Student: The target is an FeS cluster biogenesis domain-containing protein: MIADNIIIMMCITDEATGIIQEMQKEMTPDLYLTLFSGGVGCGAPVIKLEMKPALEDDIIENISGFEIRIRPAIMKFLPDAEILVEDTFWGKKLKVKTVYGCR

The starting minibinder is: SSSKEVIAEQAEQILKKFNKMSLATKNKFINILDPFEDEFEKVVGTGSSNRHIAFLIWVAEKYPDIFKEVQAIAAAAA

A model of the two together, with the target as the first chain:
């Protein structure tokens, strides 16, 4: 079977959708919505969503109507993940909540 | 000392640029610093009106590579 079915169901909250749409309107050339590892926490990668340069081995998926690039190394951590908004010390940011990590 | 005064000036410049960053750049900036907020809160008490500056100074002293990373983001955000 196709490995593409491993990353079937990520959810994006309505608030996160708004932030993603605003980020895309900024029209930064050669940067794409990308899921990647921003470090390790609680024994699992801390997955983040940012506008980043494309890599040739990126996997491209449509998630809730967004074209999103995925670094292959984190594919196995994405099932049942959710993209939401977190209020931080610095203001609102996108958070990727996985079933594996604590942050 | 003069090195602490330099770090404080650098932190003030970063904060000024943060307020003018695009949403995508702010998100990236916060993602770099977010993992260190809980540690800072445990070390520094509440109630300071200059907590963002104090946080950046603390990061510069304890995690200089992280400080250089956010400094570079702020410099590019002109």
């Amino acid at each position: 079977m196709i490995a593409d079915n491993i990353i079937i169901m990520m959810c994006i909250t309505d608030e996160a959708t708004g932030i993603i749409q605003e980020m895309q309107k900024e029209m930064t050339p050669d940067l794409y919505l990308t899921l990647f590892s921003g470090g390790v926490g609680c024994g699992a990668p801390v997955i983040k969503l940012e506008m980043k340069p494309a890599l040739e081995d990126d996997i491209i998926e449509n998630i809730s109507g967004f074209e999103i690039r995925i670094r292959p190394a984190i594919m196995k951590f994405l099932p049942d993940a959710e993209i939401l908004v977190e209020d931080t010390f610095w203001g609102k940011k996108l958070k990727v909540k996985t079933v594996y990590g604590c942050r | 000392s003069s090195s602490k005064e330099v770090i404080a000036e650098q932190a003030e410049q970063i904060l000024k640029k943060f307020n003018k960053m695009s949403l995508a750049t702010k998100n990236k900036f916060i993602n770099i610093l977010d993992p260190f907020e809980d540690e800072f809160e445990k070390v520094v008490g509440t109630g300071s009106s200059n907590r963002h500056i104090a946080f950046l100074i603390w990061v510069a002293e304890k995690y200089p590579d992280i400080f250089k990373e956010v400094q570079a983001i702020a410099a590019a955000a002109a």

Every structure and every gain, loss or tie here is a computational estimate, not a measurement.

The first step is L15V+N31A. Binder L15, in helix 1, touches target W90, while N31, in helix 2, hydrogen-bonds to target K48, E50 and K93. Would this variant outcompete the starting design?

Tutor: No, it is predicted to lose heavily, with no reliable binding pose. Alanine cannot make asparagine's side-chain hydrogen bonds, a likely cost, though the smaller valine may contribute. The start remains our template.

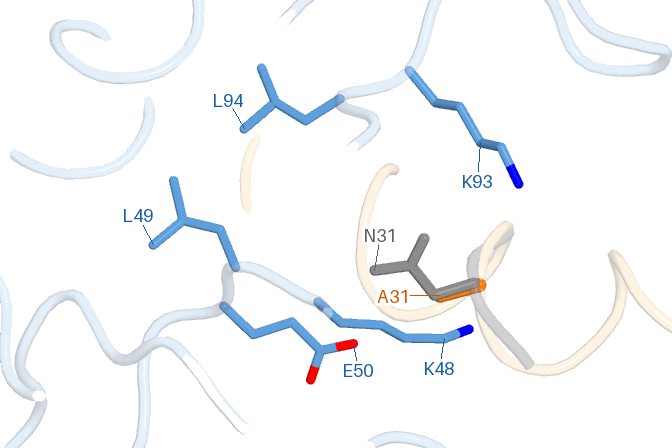
N31A near target K48, E50 and K93, with the old side chain gray, the new one orange and target residues blue. These views use one predicted model apiece and draw its polar contacts as dashes; the text counts only contacts that most of the models share.

Student: Next is A24S+I30M, in helix 2. A24 touches target M23 and makes a backbone hydrogen bond to E26; I30 lies against target T88, W90 and K93. How does predicted binding change?

Tutor: It increases, making this the template. S24 adds a hydrogen bond to target E26 and touches M51. Flexible M30 stretches along target W90, G91, K92 and K93. Elsewhere, binder D34 gains a salt bridge to target K93. Either mutation could be responsible.

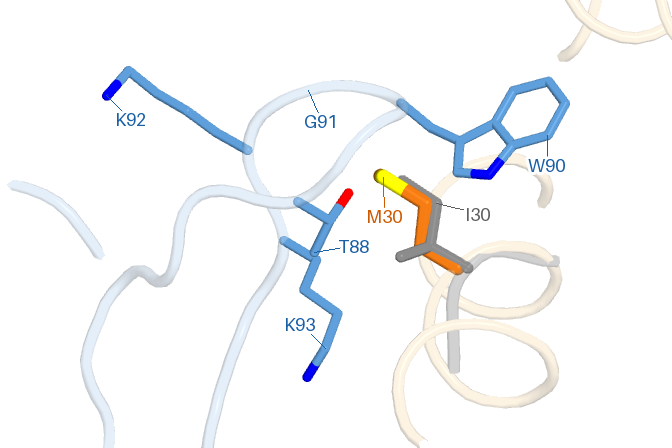
I30M beside target T88, W90, G91, K92 and K93.

Student: Consider L23V+H52Q. L23, in helix 2, nestles against target I19, E22 and M23. H52, in helix 3, touches target F89 and W90 and hydrogen-bonds to F89's backbone. Is the predicted effect enhancing, neutral or detrimental?

Tutor: Neutral, so the template stays. V23 loses target I19 but remains hydrophobic, and Q52 keeps the hydrogen bond and the W90 contact. That apparently suffices.

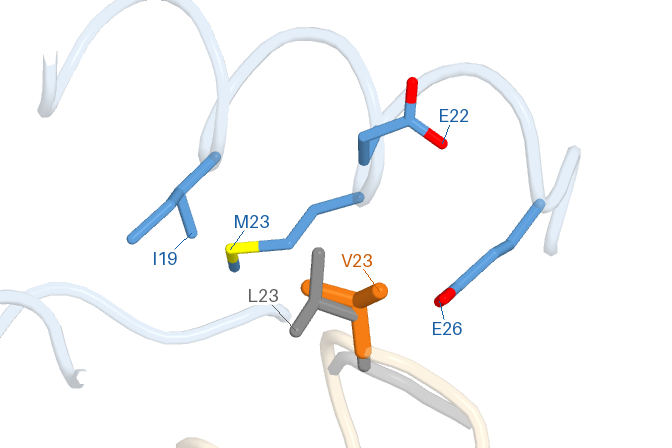
L23V beside target I19, E22, M23 and E26.

Student: Would S22K+L23F disrupt binding? Loop residue S22 only grazes target E26, and L23 sits against the target's helix.

Tutor: Yes, predicted binding weakens. K22 reaches target E26, but F23 loses the packing on I19, E22 and M23, and binder E37 loses its hydrogen bond to target F89. The ring may fit this patch poorly.

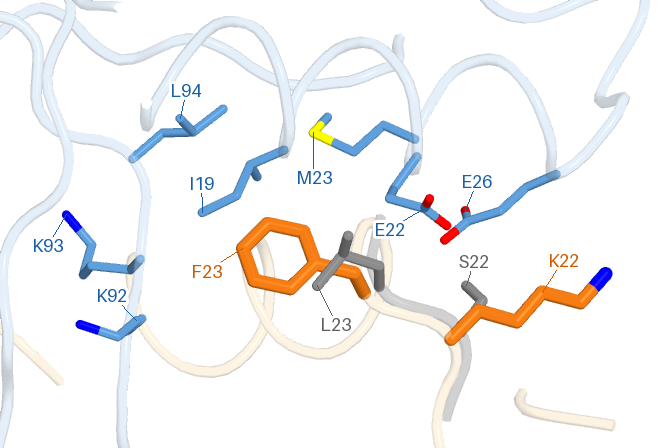
S22K+L23F near target I19, E22, M23 and E26.

Student: In M30V+E37I, M30 lines target residues 90 to 93, while E37, in helix 2, touches target T88 and F89 and bonds to F89's backbone. Would this beat the template?

Tutor: No, it is expected to lose badly, and no dependable pose emerges. Valine lacks methionine's reach and isoleucine has no side-chain hydrogen-bonding group; either could matter.

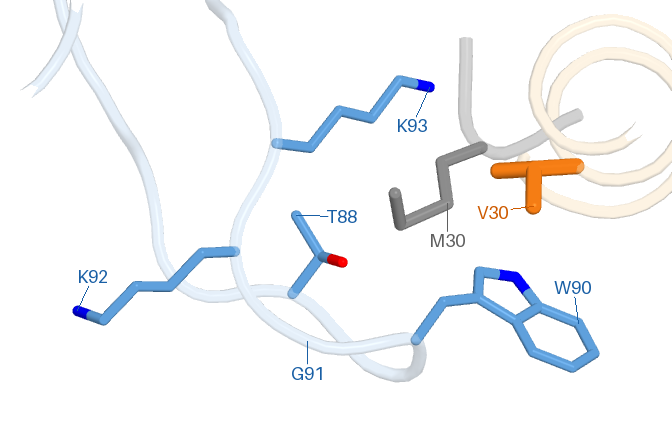
M30V beside target T88, W90, G91, K92 and K93.

Student: How about L15I+R51V? L15 now only brushes target W90, and R51, in helix 3, rests on target F89. Does computed binding rise, fall or hold?

Tutor: It rises, and both mutations enter the template. I15 packs against target W90, V51 keeps the F89 contact, and binder M30 reaches target T88. Compact hydrophobic side chains plausibly suit these aromatic rings, though their contributions cannot be separated.

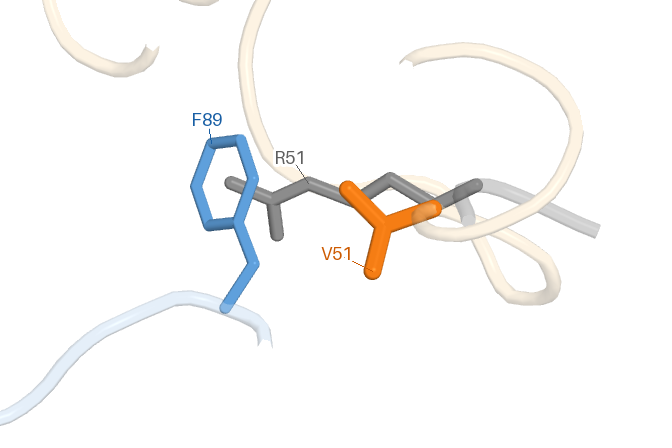
R51V beside target F89.

Student: Take F18I+L23N. F18, in helix 1, touches target W90, and L23 covers target I19, E22 and M23. How would you classify the modelled effect on affinity?

Tutor: Strongly detrimental. I18 still touches target W90, but N23 loses I19 and E22. Despite new contacts elsewhere, binder I15 loses target W90, and binder N27 its hydrogen bond to target L94. A small polar residue probably covers the hydrophobic patch poorly, and losing F18's ring may also hurt.

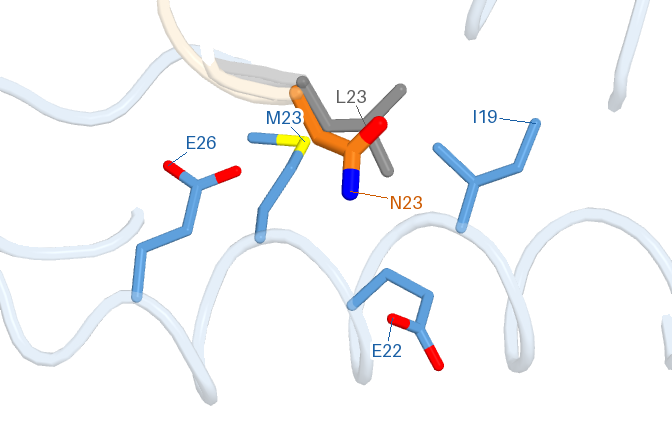
L23N beside target I19, E22, M23 and E26.

Student: Would K28R+D34S, in helix 2, disrupt binding? K28 touches target E50. D34 forms salt bridges with target K48 and K93 and lies near E86.

Tutor: No, it enhances predicted binding and becomes the template. R28 still touches target E50, while S34 fits against T88 and K93. Removing repulsion from target E86 may outweigh the lost salt bridges, although arginine could also help.

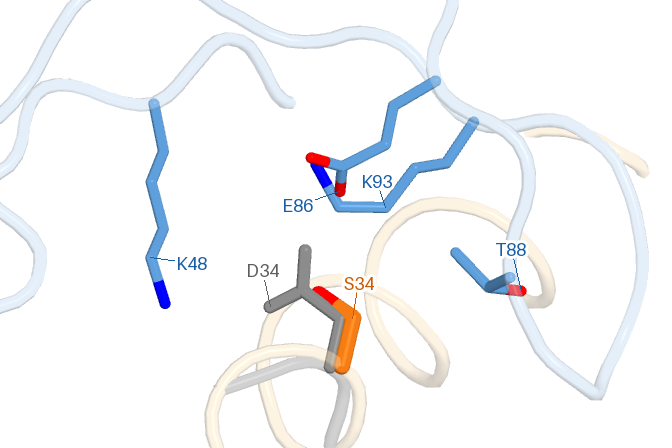
D34S among target K48, E86, T88 and K93.

Student: Now F29I+E37Y. F29, in helix 2, leans on target W90, and E37 bonds to target F89's backbone. Would this outcompete the template?

Tutor: No, it is predicted to fall far behind. I29 makes no lasting target contact. Y37 touches target F89 without the hydrogen bond, and binder F40 and E41 lose that ring. Both sides of the grip on this target loop seem to loosen.

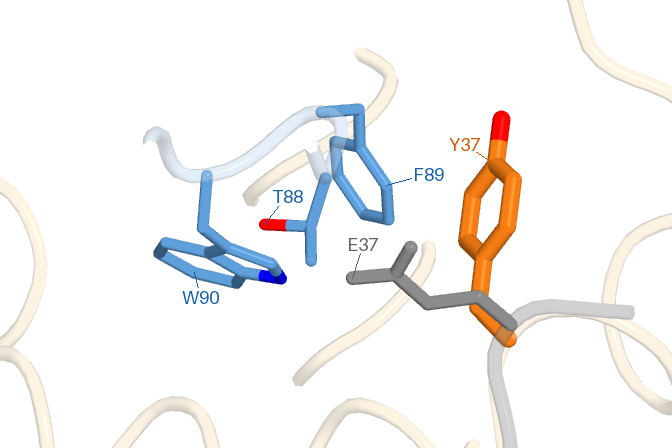
E37Y beside target T88, F89 and W90.

Student: With L23Q+L56F, L23 again starts against the target's helix, and L56, in helix 3, against target W90. What happens to predicted binding?

Tutor: It decreases sharply. Yet both new residues keep their predecessors' partners, so the contacts don't explain it. Polarity at 23 or bulk at 56 may be the cost.

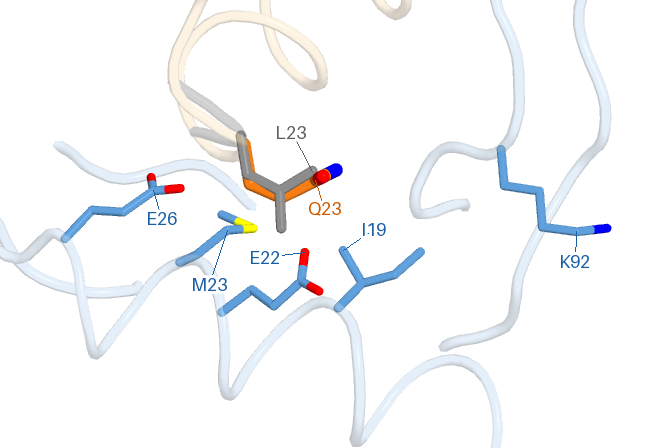
L23Q near target I19, E22, M23 and E26.

Student: N31E+E37Q changes the residues bonding to target K48, E50 and K93, and to target F89. Is it expected to be enhancing, neutral or detrimental?

Tutor: Severely detrimental, with no trustworthy pose. Glutamate at 31 cannot donate a side-chain hydrogen bond and would bring negative charge near target E50. That is a plausible cause, but E37Q is not cleared.

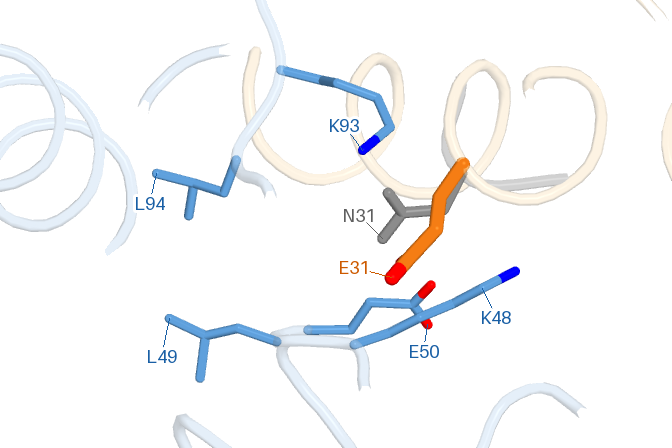
N31E laid onto the template's pose, near target K48, E50 and K93.

Student: Would L33V+H52Q disrupt binding? L33, in helix 2, touches target W90; H52 touches both target rings and bonds to F89's backbone.

Tutor: No, modelled binding looks undisturbed, and the template stays. V33 still meets target W90, and Q52 again preserves the hydrogen bond. That bond may matter more than histidine's ring.

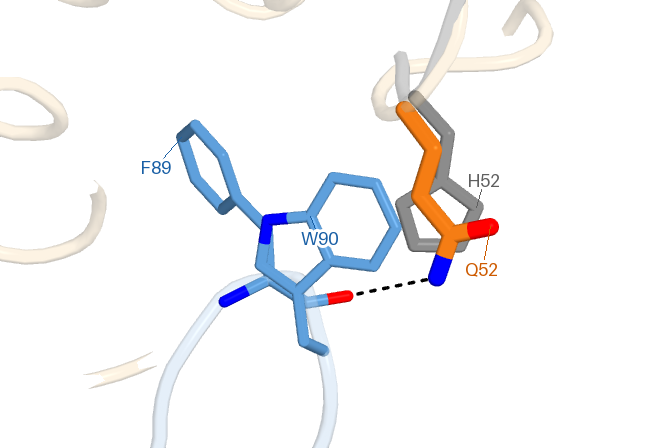
H52Q beside target F89 and W90.

Student: In F29N+S34W, F29 starts against target W90, and S34 against target T88 and K93. Would the variant win?

Tutor: No, it is predicted to lose by a wide margin, without a credible pose. Asparagine gives up aromatic packing, and tryptophan may crowd a site where aspartate and serine fit.

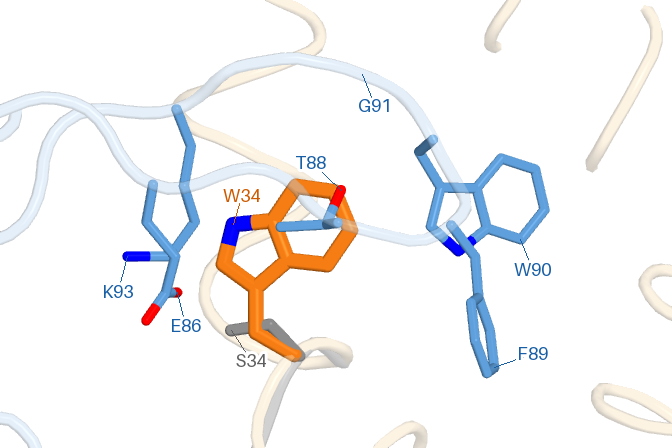
S34W laid onto the template's pose, near target E86, T88 and K93.

Student: What about S22D+L56Y? S22 skims target E26, and L56 touches target W90. Is predicted binding increased, decreased or unchanged?

Tutor: Greatly decreased. D22 puts a negative charge beside target E26, suggesting repulsion. Y56 still touches target W90, but both aromatic replacements at 56 accompany large losses, so space there may be limited.

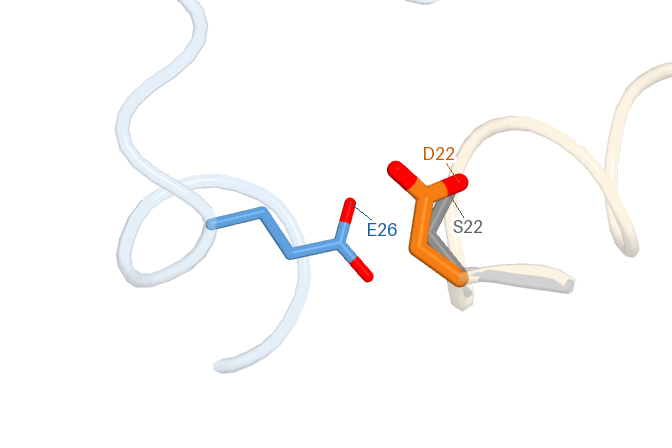
S22D beside target E26.

Student: Consider N31R+F55Y. N31 holds its hydrogen-bond network, and F55, in helix 3, rests on target F89. How does computed affinity respond?

Tutor: The effect is very detrimental, leaving no convincing pose. Arginine is long and would bring positive charge near target K48 and K93. Alanine, glutamate and arginine at 31 all accompany this result, suggesting asparagine fits specifically, though each comes with a second mutation.

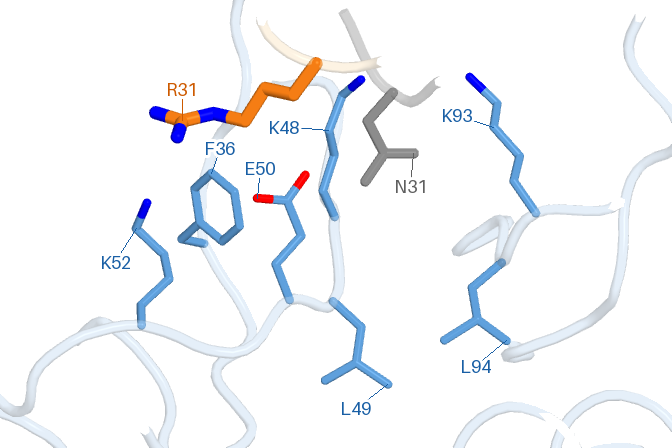
N31R near target K48, E50 and K93.

Student: Would F40R+F55Q disrupt binding? F40, in helix 2, and F55 both press against target F89.

Tutor: Yes, predicted binding is badly disrupted. Both replacements still touch target F89, and Q55 adds a hydrogen bond to W90, while binder S34 loses target K93. Polar side chains probably replace the aromatic packing poorly.

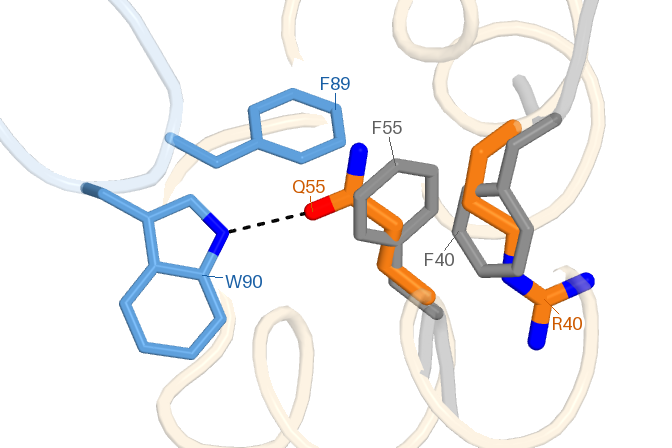
F40R+F55Q beside target F89 and W90.

Student: Which design comes out best?

Tutor: The template carrying L15I+A24S+K28R+I30M+D34S+R51V, predicted to bind far better than the start, with a confidently modelled interface: SSSKEVIAEQAEQIIKKFNKMSLSTKNRFMNILSPFEDEFEKVVGTGSSNVHIAFLIWVAEKYPDIFKEVQAIAAAAA

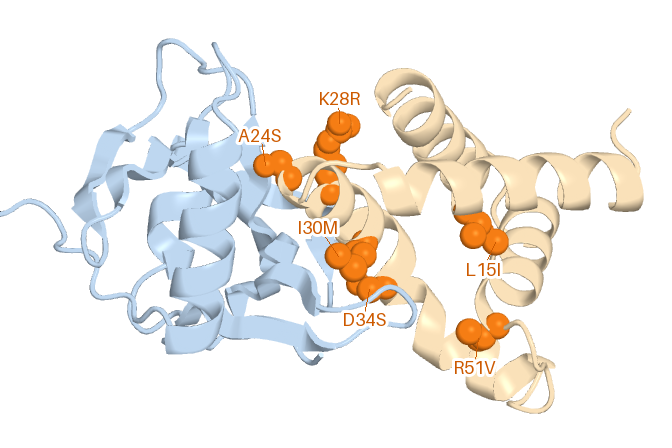
The whole final complex, with the target pale blue, the binder pale orange and side chains that differ from the start as orange spheres.

Student: What does this target want from a binder?

Tutor: The predictions favor a hydrophobic cradle around the target's F89 and W90 loop. Binder I15, F18, F29, M30, L33 and L56 surround W90, while F40, V51 and F55 meet F89. Binder E37 and H52 hydrogen-bond to F89's backbone. Valine at 33 and glutamine at 52 appear tolerated.

Along the target's strands, they favor polar residues: binder N27 bonding to the backbone of target L49 and L94, N31 to target K48, E50 and K93, and a small, uncharged S34 near target E86. Against the target's helix, they favor leucine or valine at 23, with S24 bonding to target E26.

They argue against replacing binder N31 or E37, removing the rings at 18, 29, 40 and 55, polar or aromatic residues at 23, negative charge at 22, and bulky rings at 34 or 56. Since mutations come in pairs, each single-position preference remains an inference.